# Reshaping a minibinder for a DnaJ domain protein

Our target is a DnaJ domain protein from Ehrlichia japonica.

Target sequence: MSEIMASTLNKVMNEVNTYNHSKSTSSSLSKEEALEILGLEKNATQEQINAAYHKLMKSIHPDKGGSPYLAQKLNAARDTLLD

Starting minibinder: SLEERLVRKMVEVLYDIVVEMAEKRGIELSEEDKKDIYMFIAEMPPEFIYDLLKWIQDIESDDSGLSEKEKDEYMDDVFDYIYDLFKEWKKRNQ

Modelled complex:
């Protein structure tokens, strides 16, 4: 990723984080959002949900550099769809 | 509003990253492809856009402890995930 793009990403994330810190309300996770997070269609079976979850968790849950935040989102998405 | 402006900024930076990653991998993107990618990203729930950007930021962080090779490998996984979502979005919008 280019230095300019990395700088732009960091700038945007800083602005968003500042905004989120000042804000007390957030939306709950919908089934539609959960499907998008897992890359699934509306009629996904439990087997498809678990397979997508495990594939994505493998990508983001490495010993180094993983994202605990995105891992929590994958957990929430799976729970939303399986309940 | 401030929230809408920040969402647009997130859309634009994610768009730029996805296009750069696609081109780096030798994927030829027409102007129509780029328009489709932008619309796909703009239709994402804002919290999902944030989660994807956070994932990218964490991988690329100097504090990650990752070698440049490891960063490239994880960024390949990020791209594969996003691009697969785009391909499914495109089927629904054909």
């Amino acid at each position: 990723m280019s230095e300019i793009m990395a700088s732009t990403l960091n700038k945007v994330m800083n602005e968003v984080n500042t905004y989120n810190h000042s804000k007390s309300t957030s939306s709950s996770l919908s089934k539609e959002e959960a499907l998008e997070i897992l890359g699934l269609e509306k009629n996904a079976t439990q087997e498809q949900i678990n397979a997508a979850y495990h594939k994505l968790m493998k990508s983001i849950h490495p010993d180094k550099g993983g994202s605990p935040y995105l891992a929590q989102k994958l957990n929430a998405a799976r729970d939303t769809l399986l309940d | 509003s401030l929230e809408e402006r920040l969402v647009r900024k997130m859309v634009e930076v994610l768009y730029d990253i996805v296009v750069e990653m696609a081109e780096k991998r030798g994927i030829e993107l027409s102007e129509e492809d780029k328009k489709d990618i932008y619309m796909f990203i703009a239709e994402m729930p804002p919290e999902f856009i944030y989660d994807l950007l956070k994932w990218i930021q964490d991988i690329e962080s100097d504090d990650s402890g990752l070698s440049e090779k490891e960063k490239d490998e994880y960024m390949d996984d990020v791209f594969d995930y996003i691009y697969d979502l785009f391909k499914e979005w495109k089927k629904r919008n054909q």

Every structure and every effect on binding that we discuss is computed by a prediction model, not measured in a laboratory.

## The target's first helix and the patch around Tyr69

We begin with three binder replacements: glutamate 20 to glycine, tyrosine 81 to isoleucine and aspartate 84 to glutamate. On the target, Glu20 touches Met5 and hydrogen bonds to the Ser2 backbone, Tyr81 rests on Leu56, and Asp84 grazes Lys55.

Predicted stability hardly moves, so the start remains our working design. Ile81 meets target Ser59 and Ile60, and Glu84 forms a salt bridge with Lys55, perhaps offsetting the contacts lost at position 20.

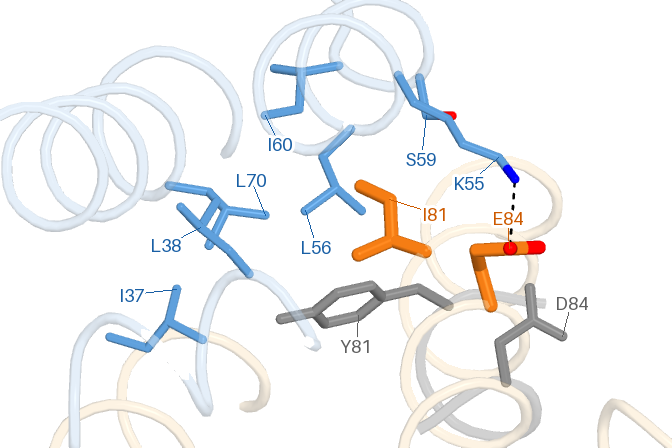
Tyrosine 81 to isoleucine and aspartate 84 to glutamate near target Lys55, Leu56 and Ile60, with old side chains gray, new ones orange and target residues blue. The close-ups each come from a single predicted structure, whose polar contacts are dashed; the description keeps to bonds found in a majority of the models.

Next comes aspartate 51 to tyrosine, where the aspartate lies against target Tyr69 and Leu70. The modelled complex is about as stable as before. The ring keeps the same partners, so its bulk seems to add little.

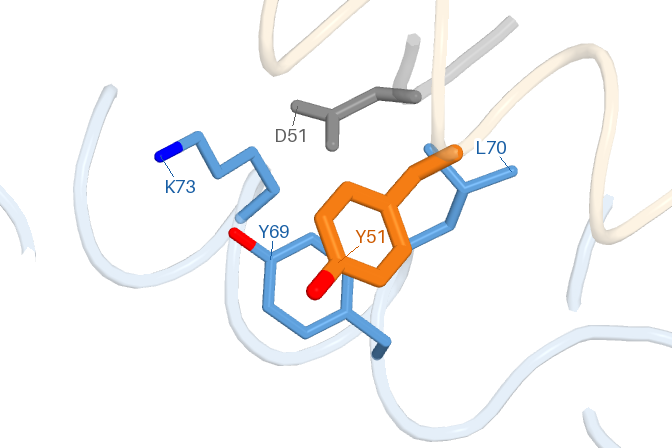
Aspartate 51 to tyrosine, beside target Tyr69 and Leu70.

Now take isoleucine 17 to leucine with glutamine 57 to alanine. Ile17 touches target Met1 and Met5, while Gln57 touches Met13 and hydrogen bonds to Asn10. This pair is predicted to destabilize the complex. No reliable binding arrangement emerges; the missing amide may matter, but either replacement could contribute.

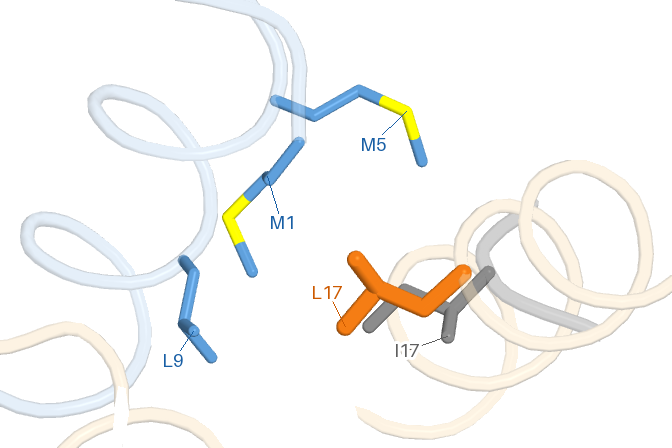
Isoleucine 17 to leucine, near target Met1, Met5 and Leu9.

Glutamate 47 to glutamine alters a residue that only brushes target Ser26, Ser27 and Lys73. The prediction is essentially unchanged. Gln47 just reaches target Tyr69, suggesting a peripheral position.

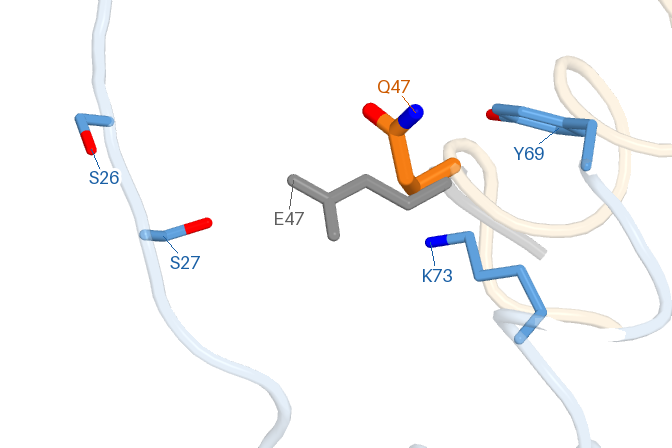
Glutamate 47 to glutamine, with target Ser26, Ser27, Tyr69 and Lys73.

Our next mutant combines methionine 10 to phenylalanine, tryptophan 55 to leucine and arginine 92 to asparagine. Met10 contacts target Val16, Trp55 lies against Ile60, Ser67 and Leu70, and Arg92 has no lasting partner.

Together they are predicted to destabilize the complex severely, and the binder cannot be placed with confidence. Crowding at position 10 or losing the broad indole is plausible, but we cannot separate the causes.

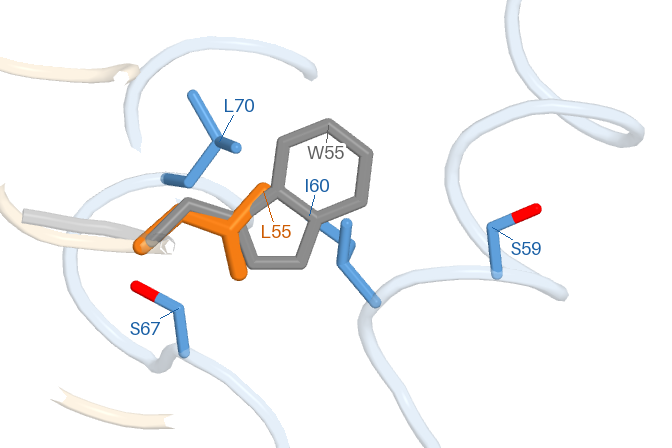
Tryptophan 55 to leucine, overlaid on the earlier pose near target Ile60, Ser67 and Leu70.

## Along the target's first helix, and out to Lys55

What about tyrosine 50 to threonine? The tyrosine covers target Met13 and Val16 and hydrogen bonds to Asn17. Computed stability holds roughly steady. Threonine loses that bond and only skims the two hydrophobic residues, so the contacts do not explain this tolerance.

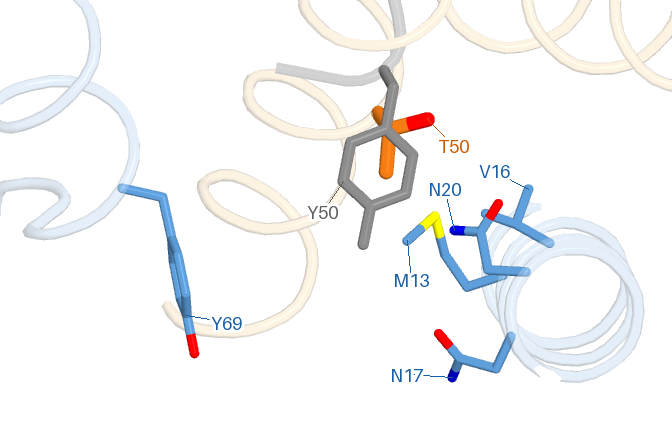
Tyrosine 50 to threonine, facing target Met13, Val16 and Asn17.

Glutamine 57 to asparagine shortens the side chain that meets target Asn10 and Met13. This alone is predicted to destabilize the complex, and the pose becomes uncertain. Since the amide survives, reach probably matters, which also fits the earlier mutant with alanine here.

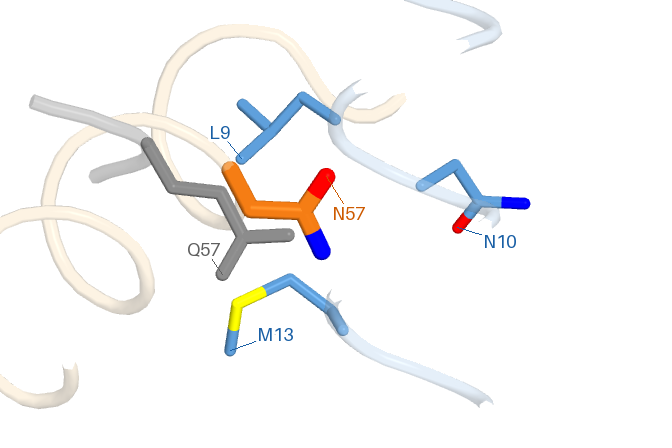
Glutamine 57 to asparagine, beside target Leu9, Asn10 and Met13.

Leucine 6 to arginine changes a contact with target Glu15, Val16 and Tyr19. The predicted effect is negligible. Arginine still touches Val16 and Tyr19, its carbon stem presumably standing in for leucine.

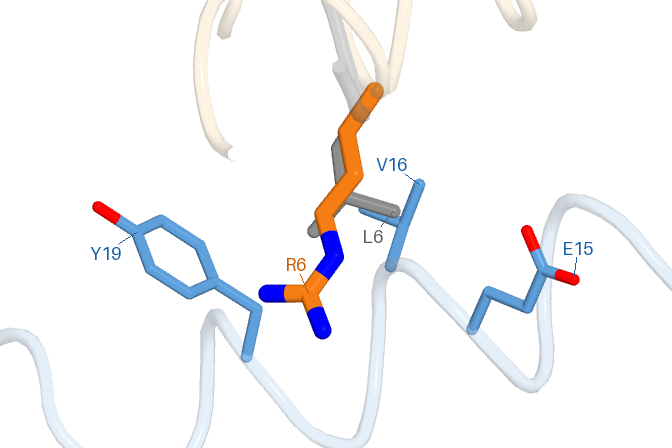
Leucine 6 to arginine, near target Glu15, Val16 and Tyr19.

Consider leucine 53 to tryptophan, isoleucine 59 to alanine and tyrosine 81 to phenylalanine. Leu53 sits against target Leu9 and Met13, Ile59 grazes Gly65, and Tyr81 touches Leu56. The combination is expected to destabilize the complex. We get no dependable pose; tryptophan may be too large, though its effect is not isolated.

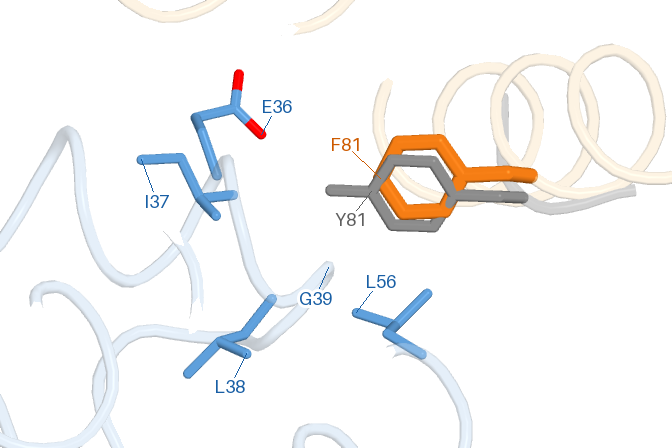
Tyrosine 81 to phenylalanine, overlaid on the earlier pose near target Ile37 and Leu56.

Now we pair glutamate 20 to arginine with tyrosine 50 to glutamate. Glu20 meets target Ser2 and Met5; Tyr50 meets Met13, Val16 and Asn17. Modelled stability stays level. Arg20 retains Met5, while Glu50 touches Val16 and hydrogen bonds to target Asn20, so both positions appear adaptable.

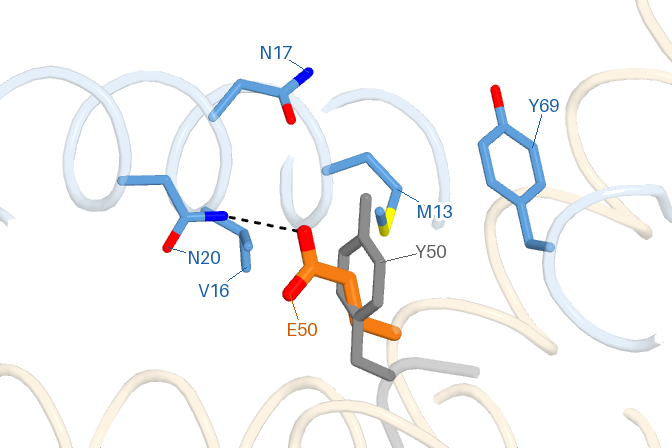
Tyrosine 50 to glutamate, with target Val16, Asn17 and Asn20.

Glutamate 3 to arginine comes with aspartate 58 to glycine. Glu3 touches and hydrogen bonds to target Tyr19, whereas Asp58 has no consistent contact. The mutant is predicted neither to stabilize nor to destabilize the complex. Gly58 stays unengaged and Arg3 lies on Tyr19 without the bond, which seems dispensable.

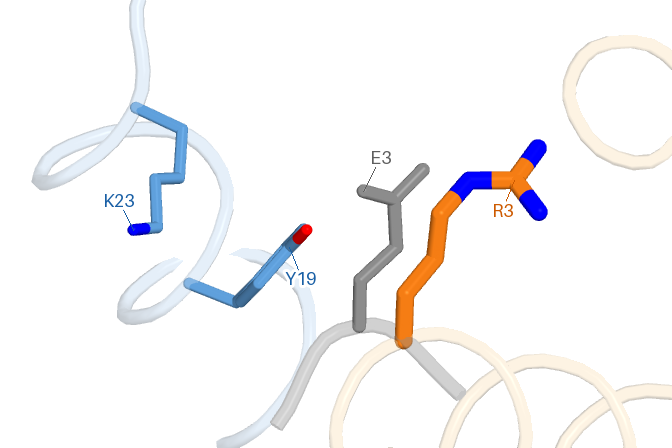
Glutamate 3 to arginine, near target Tyr19 and Lys23.

Next are glutamate 20 to glutamine, at target Ser2 and Met5, and glutamate 88 to lysine, at a position with no regular partner. Little changes in predicted stability. Gln20 keeps only Met5, and Lys88 bonds to the backbone of target Gly39, possibly an even trade.

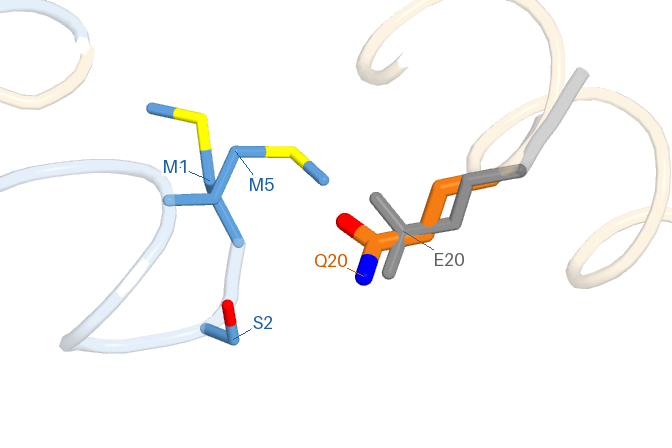
Glutamate 20 to glutamine, beside target Met1, Ser2 and Met5.

We then try glutamate 60 to leucine with aspartate 84 to glutamate. Glu60 rests on target Met1, and Asp84 brushes Lys55. The prediction comes out about even. Leu60 keeps Met1, and Glu84 forms a salt bridge with Lys55 and touches target Leu56. Gains and losses elsewhere may cancel any benefit.

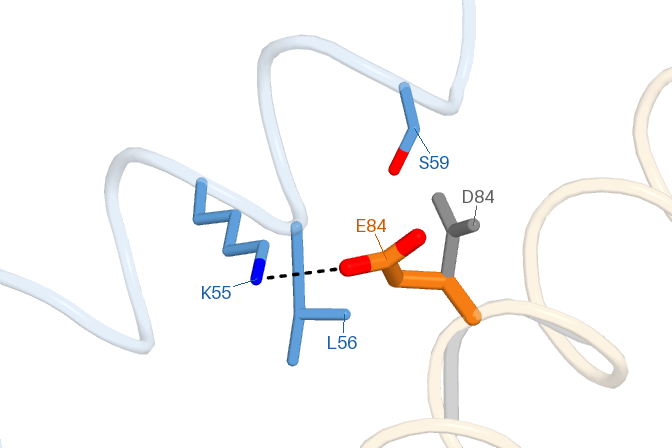
Aspartate 84 to glutamate near target Lys55 and Leu56, with the old binder overlaid on the new pose.

## The binder's third helix and its neighbours

Still working from the start, we combine glutamate 3 to arginine with aspartate 51 to asparagine. Glu3 bonds to target Tyr19, and Asp51 lies against Tyr69 and Leu70.

This pair is predicted to stabilize the complex greatly and becomes the working design. Arg3 touches Tyr19, and Asn51 touches Leu70. Binder Phe48 moves from target Ile37 to Leu38 and Gly39, and Trp55 gains target Leu56. Arg3 brought no gain alongside Gly58, which hints at a role for Asn51 without isolating it. Removing the charge at 51 cannot be the whole explanation, because tyrosine did that too.

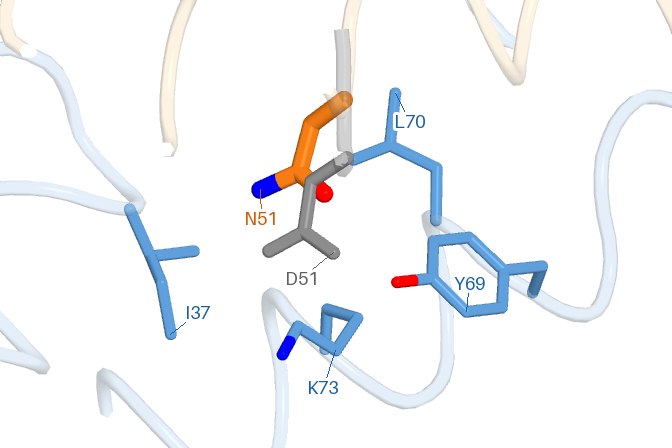
Aspartate 51 to asparagine, near target Ile37, Tyr69 and Leu70.

To this we add phenylalanine 48 to histidine, aspartate 58 to serine and isoleucine 59 to valine. Phe48 touches target Leu38 and Gly39, Asp58 skims Ser67 and Tyr69, and Ile59 has no persistent contact.

The trio is predicted to stabilize the complex, and we carry all three forward. The binder shifts: His48 has no steady partner, Ser58 meets target Tyr53 and Arg78, and Val59 grazes target His54. Binder Asn51 now hydrogen bonds to target Asn75 and the Pro68 backbone. This new seating probably outweighs losses such as the salt bridge from binder Glu47 to target Lys73, but no single replacement earns the credit.

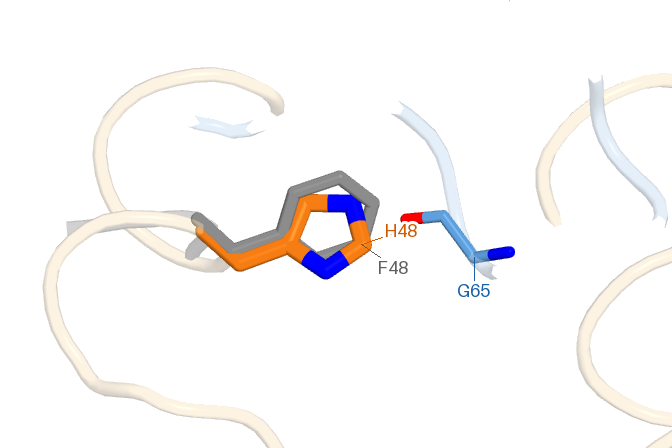
Phenylalanine 48 to histidine near target Gly65, with the old binder overlaid on the new pose.

Glutamate 60 to methionine revisits the contact with target Met1. Expected stability is much the same. Methionine also reaches target Ala6 and Leu9, but as with leucine, hydrophobicity here apparently buys little.

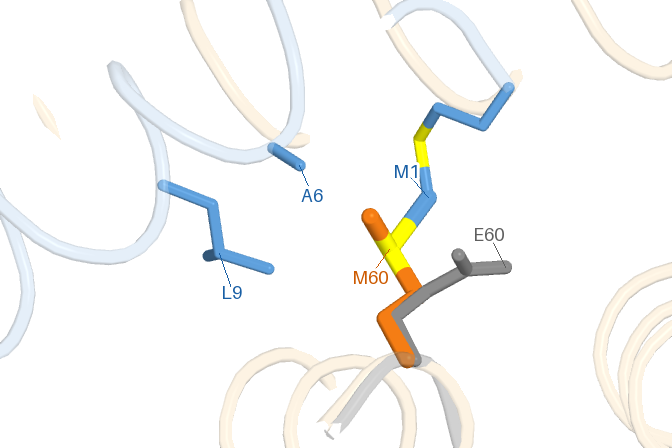
Glutamate 60 to methionine, among target Met1, Ala6 and Leu9.

Now comes leucine 53 to alanine with glutamate 88 to leucine. Leu53 contacts target Leu9 and Met13, while Glu88 sits near the similarly charged target Asp63.

The prediction is a strongly destabilized complex. Ala53 keeps only Met13, Leu88 meets target Gly39 and Glu41, and the binder shifts, breaking its Asn51 hydrogen bonds. Alanine may leave a hollow, or Leu88 may favor a different seating.

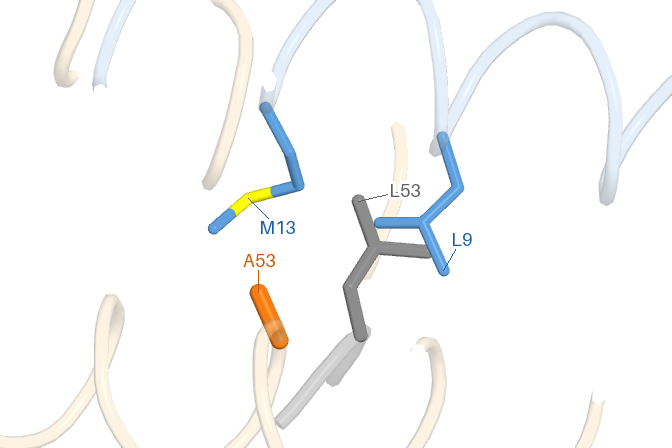
Leucine 53 to alanine, facing target Leu9 and Met13.

Take valine 13 to leucine with aspartate 16 to asparagine. Val13 touches target Thr8 and Leu9, and Asp16 touches Met5. We see no appreciable change in modelled stability. Both keep their partners and Leu13 adds target Val12, suggesting room for conservative replacements.

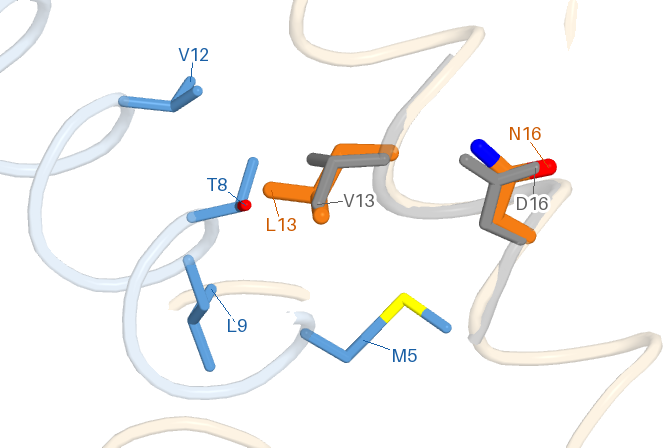
Valine 13 to leucine and aspartate 16 to asparagine, along target Met5, Thr8, Leu9 and Val12.

Lysine 54 to tyrosine replaces a residue that touches target Met13 and Asn75 and forms a salt bridge with Asp79. This single replacement is predicted to stabilize the complex, and it joins the working design.

Tyrosine lies against target Tyr53, Asn75, Arg78 and Asp79, hydrogen bonding to Arg78, Asp79 and the Asn75 backbone. A broad ring with a hydroxyl that both donates and accepts hydrogen bonds likely suits this mixed-charge patch better than lysine does.

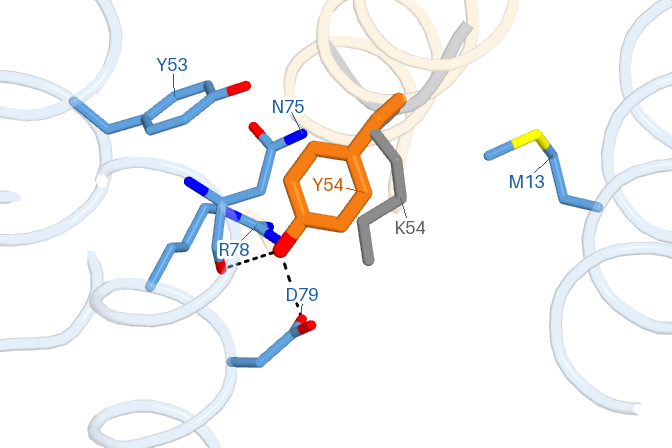
Lysine 54 to tyrosine, among target Tyr53, Asn75, Arg78 and Asp79.

## The whole interface

That mutant is our best design, carrying Arg3, His48, Asn51, Tyr54, Ser58 and Val59. Its complex is predicted to be far more stable than the starting one, with a confidently modelled interface.

Final sequence: SLRERLVRKMVEVLYDIVVEMAEKRGIELSEEDKKDIYMFIAEMPPEHIYNLLYWIQSVESDDSGLSEKEKDEYMDDVFDYIYDLFKEWKKRNQ

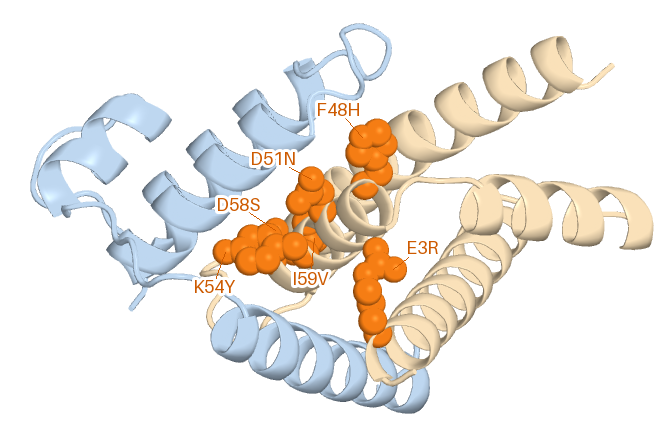
The final complex, with the target pale blue, the binder pale orange and the replaced side chains as orange spheres.

So what does this target want? Along its first helix, the predictions favor a hydrophobic face, supplied by binder Leu6, Met10, Val13, Ile17, Leu53 and Ile56, with a glutamine at 57 long enough to reach target Asn10.

Around target Asn75, Arg78 and Asp79, they favor neutral polar side chains: Tyr54, whose benefit appears on its own, and Asn51 and Ser58, which arrive in combinations. Nearby, binder Trp55 spreads across target Tyr53, His54, Met57 and Lys58, and binder Asp77 pairs with that lysine.

Binder positions 20, 50 and 60 appear tolerant, and extra contacts alone need not raise predicted stability. The predictions argue against shortening Gln57 and, less certainly because other replacements come along, against making Leu53 much larger or smaller or giving up Trp55.